Sequence changes in an antibody Fv against an HTH cro/C1-type domain-containing protein

The target is a bacterial HTH cro/C1-type domain-containing protein: MKNSIKVERARHDLTQEALAERLGVSRQTINSMEKGKYVPSTVLALKLADVFGVGVEALFALEESDWQKG

The starting Fv, numbered sequentially along each chain: VH: EVQLVQSGAEVKKPGESLKISCKGSGYTSTRFFIGWVRQMPGKGLEWMGIIHMYYGDTRYSPSFQGQVTISADKSITTAYLQWSSLKASDTAMYYCARSQRYGRFEYWGQGTLVTVSS VL: DIVMTQTPLSSPVTLGQPASISCRSSQSLELAFGNIALSWLQQRPGQPPRLLIYDASNRASGVPDRFSGSGAGTDFTLKISRVEAEDVGVYYCMQSYKYPLTFGGGTKVEIK

Every structure here, and every gain, loss or tie, is a computational estimate rather than a measurement.

1. The first candidate is VH Y102F/VL A32P. In CDR-H3, Y102 lies against target R11 and H12 and makes a main-chain hydrogen bond with the backbone of target G53, while A32 in CDR-L1 only grazes target S4. The pair is superior to the starting design by the score and becomes the incumbent. VH F102 keeps the tyrosine's contacts, so the hydroxyl looks dispensable. VL P32 settles against target S4 and V7, and VL F33 also reaches S4, although VH F33 loses its contact with target H12. Proline may add nonpolar surface and steady the loop, but neither change can be credited alone.

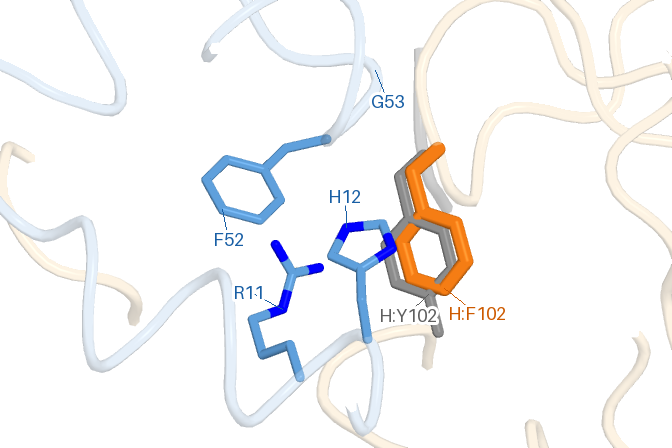
VH Y102F beside target R11, H12, F52 and G53, with the old side chain in gray, the new one in orange and target residues in blue. Here and below, any dashes link polar atoms that lie close in one sampled model; the text follows the consensus of the predictions, so the two can differ.

2. VH Y55H changes a CDR-H2 tyrosine that rests on target R22 and V51, both in helices. By the score it is inferior, and the tyrosine stays. Histidine only brushes target D50 and V51, and a new contact between VH F102 and target G53 does not make up the difference. The smaller, more polar ring probably cannot span the surface that tyrosine covers.

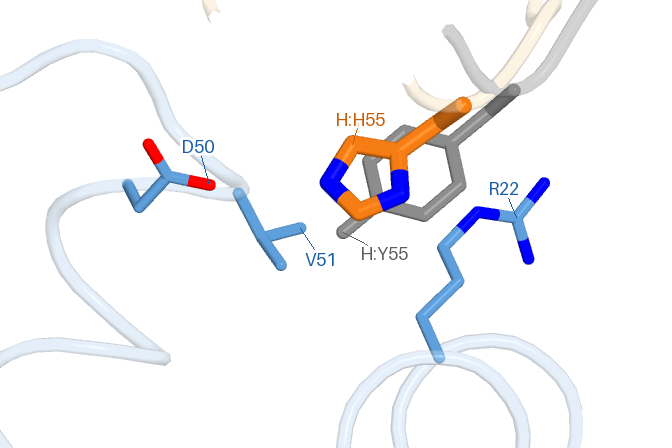
VH Y55H with target R22, D50 and V51.

3. VL F33Q replaces the CDR-L1 phenylalanine that lies across target K2, N3 and S4 on one stretch of chain and A58, L59, F60 and A61 on another. The candidate is inferior to the incumbent and is dropped. Glutamine hydrogen-bonds to target S4 and touches A58, but gives up the rest. A flexible amide seems a poor substitute for a flat ring that covers both stretches at once.

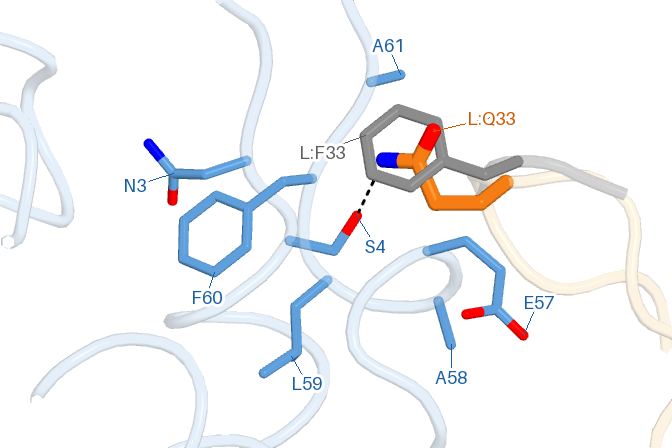
VL F33Q with target N3, S4 and the stretch from E57 to A61.

4. VH R31K/D57Q alters two charged residues. R31 in CDR-H1 lies against target D50 and forms a salt bridge with it, and D57 in CDR-H2 pairs with the charge of target R22. The result is inferior by the score, so neither change is kept. VH K31 preserves the contact and salt bridge, VH Q57 touches and hydrogen-bonds to target R22, and VH Y55 gains a hydrogen bond to target D50. Losing the charge pair at R22 is a plausible cost, though the lysine could also contribute.

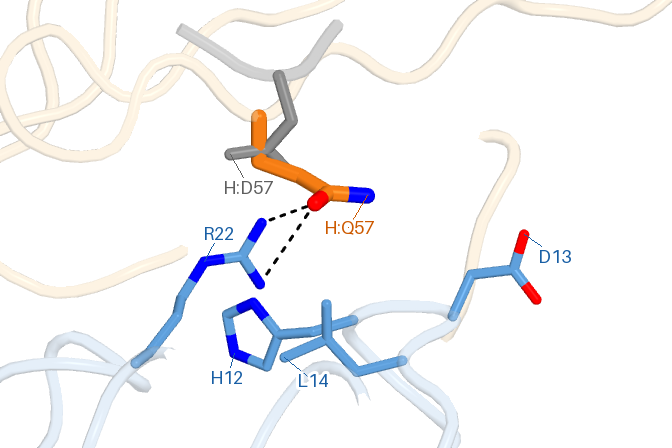
VH D57Q with target H12, D13, L14 and R22.

5. VL F33N returns to the ring that bridges the target's N-terminal loop and its A58 to A61 segment. This candidate is far inferior, and the incumbent stands. Asparagine holds only target A58, touching it and hydrogen-bonding to its backbone, and neighboring VL P32 comes off target S4. VH Y55 gains a hydrogen bond to target D50 and VH D57 closes on target R22, without rescuing the design. As with glutamine, the likely cost is lost packing, made greater here by the shorter side chain.

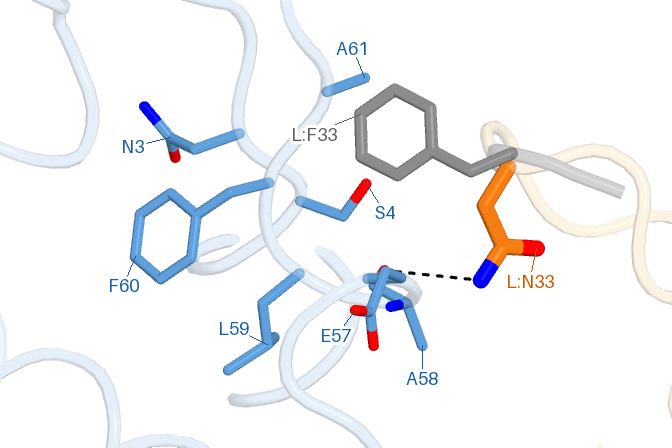
VL F33N with target N3, S4 and residues E57 to A61.

6. VL Y97F removes the hydroxyl from a CDR-L3 tyrosine whose backbone hydrogen-bonds to target R11. The score is essentially level, and the incumbent keeps its tyrosine. Phenylalanine makes the same main-chain bond, which suggests that the hydroxyl contributes little.

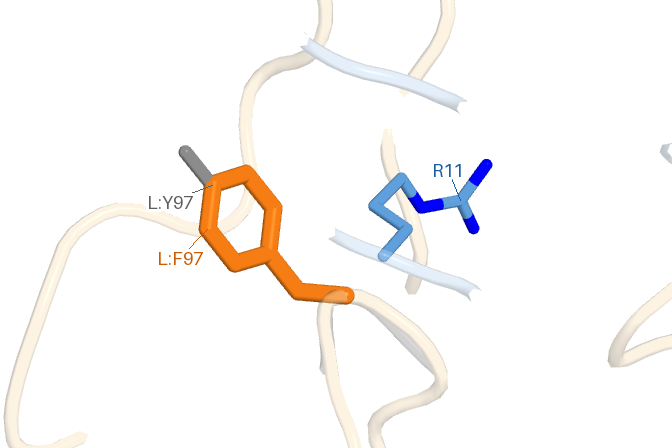
VL Y97F beside target R11.

7. Next comes VH D57N/VL S96G. The aspartate forms the salt bridge with target R22, and the serine, in CDR-L3, offers its backbone to target R11. Together the changes are inferior by the score and are set aside. VH N57 touches and hydrogen-bonds to R22, and VL G96 keeps the backbone bond, but VH R59 loses a hydrogen bond to the main chain of target D13. Both candidates that neutralize VH D57 fall behind, which points to its charge. Neither isolates it, however, and glycine may also loosen CDR-L3.

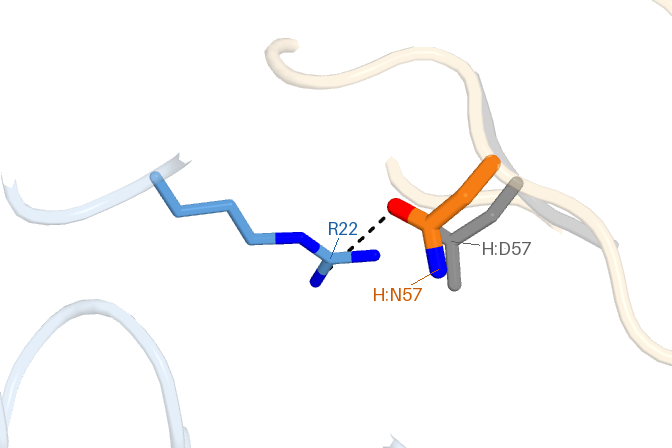
VH D57N beside target R22.

8. VH Q100V changes a CDR-H3 glutamine that makes glancing contact with target G53. It comes out about even with the incumbent and is not adopted. Valine just skims G53 too, so this side chain probably has little influence on the interface.

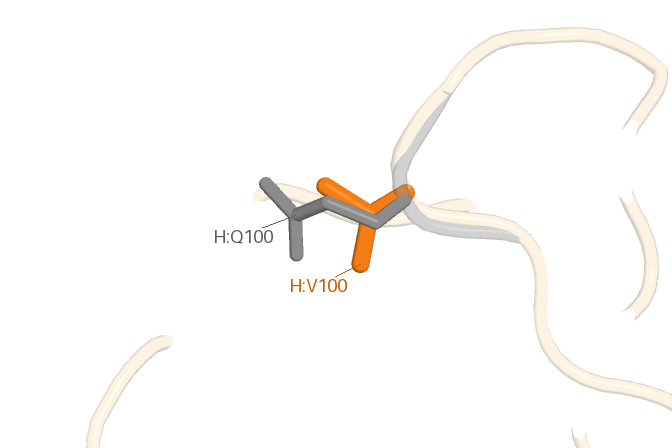
VH Q100V, with no target residue near enough to be drawn.

9. VH Y55L puts an aliphatic side chain in place of the ring lying on target R22 and V51. Leucine proves inferior, and tyrosine is retained. The new residue scarcely reaches V51 and loses R22, while VH F102 again picks up target G53. Since both histidine and leucine fall short, the position appears to need tyrosine's reach, with neither a small ring nor hydrophobicity being enough.

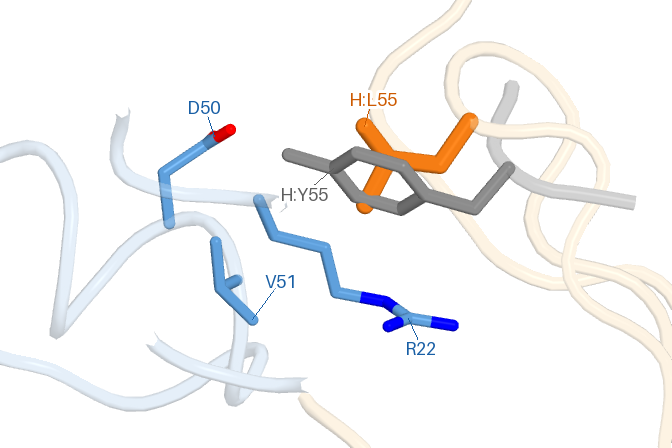
VH Y55L with target R22, D50 and V51.

10. VL Y97L exchanges the CDR-L3 tyrosine, which bonds to target R11 through its main chain, for leucine. The candidate is superior by the score and takes over as the incumbent. Leucine makes the same backbone bond and nothing else shifts, so the contacts do not explain the gain.

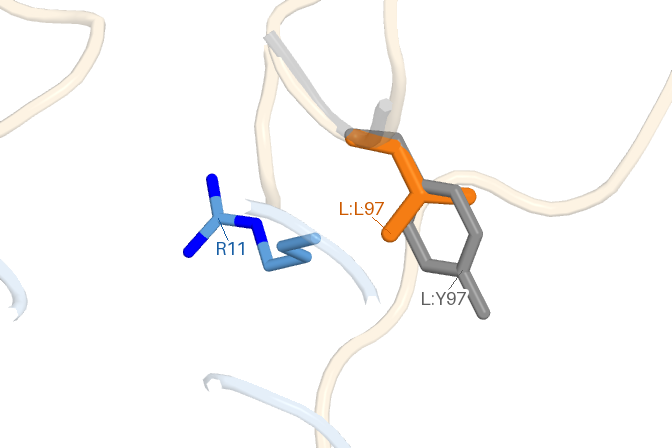
VL Y97L beside target R11.

11. VH R31Y replaces the CDR-H1 arginine that both touches target D50 and pairs with its charge. The score places it as inferior, and arginine remains. Tyrosine still lies against D50 but cannot form the salt bridge, and VL F33 loses touch with target S4. The simplest reading is that this acidic site prefers a positive partner to a neutral ring.

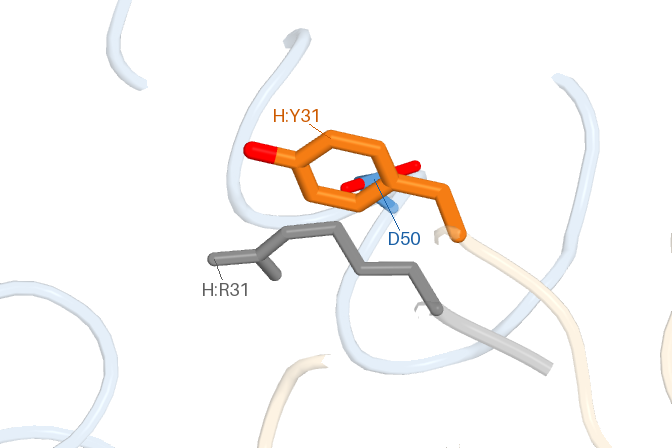
VH R31Y beside target D50.

12. VL S96N enlarges the CDR-L3 serine whose backbone hydrogen-bonds to target R11. This change is inferior to the incumbent and is discarded. Asparagine keeps that bond, and the contacts show no cause for the drop. There may simply be little room for a larger side chain.

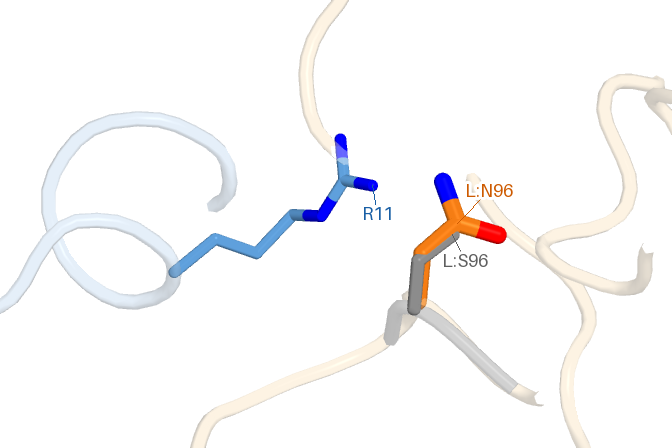
VL S96N beside target R11.

13. VL N35Y changes a CDR-L1 asparagine that only just reaches target A58. By the score the candidate is superior, making it the new incumbent. Tyrosine lies against target E57 and A58, both helical. VL S96 adds a side-chain hydrogen bond to target R11, while VL L97 loses its backbone bond to that arginine and VL F33 leaves target S4. The ring probably helps by covering helix surface beyond asparagine's reach, though the rearrangement around R11 may count too.

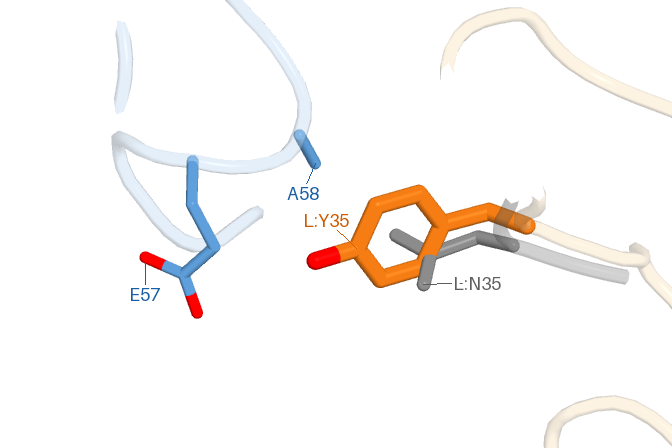
VL N35Y with target E57 and A58.

14. VL P32Q replaces the CDR-L1 proline seated on target S4 and V7. Glutamine is inferior by the score, so proline stays. The new side chain keeps S4 but loses V7. This suggests that proline's compact nonpolar ring suits the valine, and its restraint on the backbone may help as well.

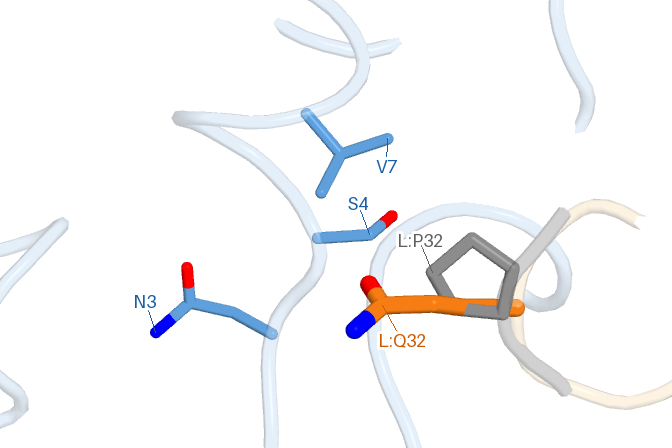
VL P32Q with target N3, S4 and V7.

15. VL L31Y substitutes tyrosine for the CDR-L1 leucine lying against target R11. The outcome is far inferior, and the incumbent is unchanged. Tyrosine touches and hydrogen-bonds to R11, VL Y99 also meets that arginine, and VH R59 bonds to its backbone. But VH R59 gives up both its salt bridge and its hydrogen bond with target D13, and VL P32 loses target V7. The bulkier ring seems to rearrange the interface around R11 at the expense of more valuable contacts.

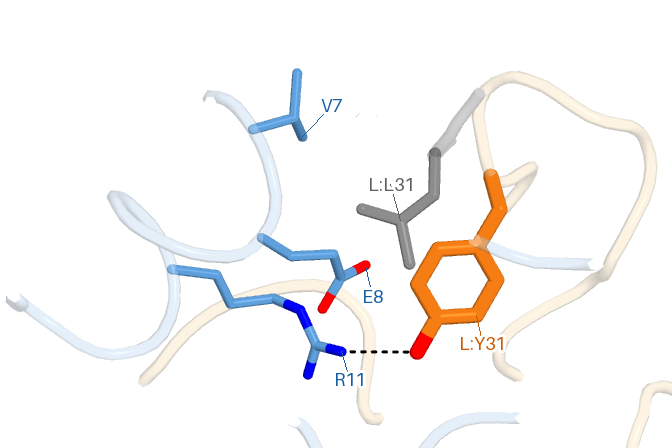
VL L31Y with target V7, E8 and R11.

The best design overall is candidate 13, which carries VH Y102F and VL A32P/N35Y/Y97L. It is far superior to the starting design by the score, and its interface is predicted with confidence. Its sequence is: VH: EVQLVQSGAEVKKPGESLKISCKGSGYTSTRFFIGWVRQMPGKGLEWMGIIHMYYGDTRYSPSFQGQVTISADKSITTAYLQWSSLKASDTAMYYCARSQRFGRFEYWGQGTLVTVSS VL: DIVMTQTPLSSPVTLGQPASISCRSSQSLELPFGYIALSWLQQRPGQPPRLLIYDASNRASGVPDRFSGSGAGTDFTLKISRVEAEDVGVYYCMQSLKYPLTFGGGTKVEIK

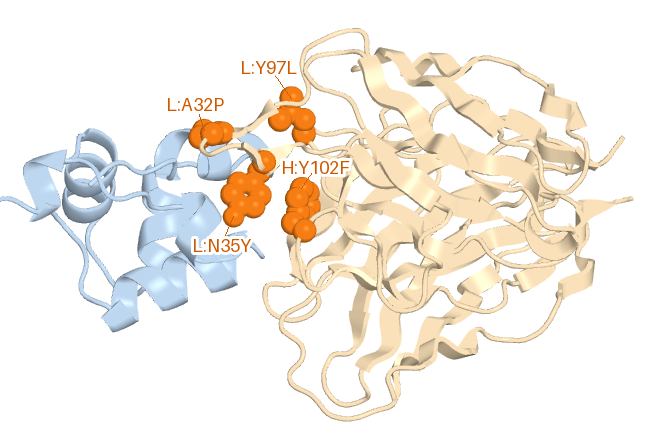
The whole final complex, with the target in pale blue, the binder in pale orange and the side chains that differ from the start as orange spheres.

Against this target, the predictions favor a CDR-L1 that presents broad, largely nonpolar surface. That means an aromatic ring at VL 33 to bridge the target's N-terminal loop and A58 to A61, a proline at VL 32 against target S4 and V7, and a tyrosine at VL 35 over target E57 and A58. On VH they favor complementary charges, with R31 facing target D50, D57 facing target R22 and R59 facing target D13, although the evidence for the last two is indirect. VH 55 does best with a long aromatic side chain that reaches both target R22 and V51.

Around target R11, the modelled preference is for modest side chains on VL: leucine at 31, serine at 96 and, for reasons the contacts leave open, leucine at 97. VH F102 covers target R11 and H12 without needing a hydroxyl, and VH R101 holds target V54, though it is never varied. The predictions argue against shortening the rings at VL 33 and VH 55, neutralizing the salt bridges, or adding bulk at VL 31 and 96. A new hydrogen bond here does not appear to repay the loss of broad packing or a charge pair.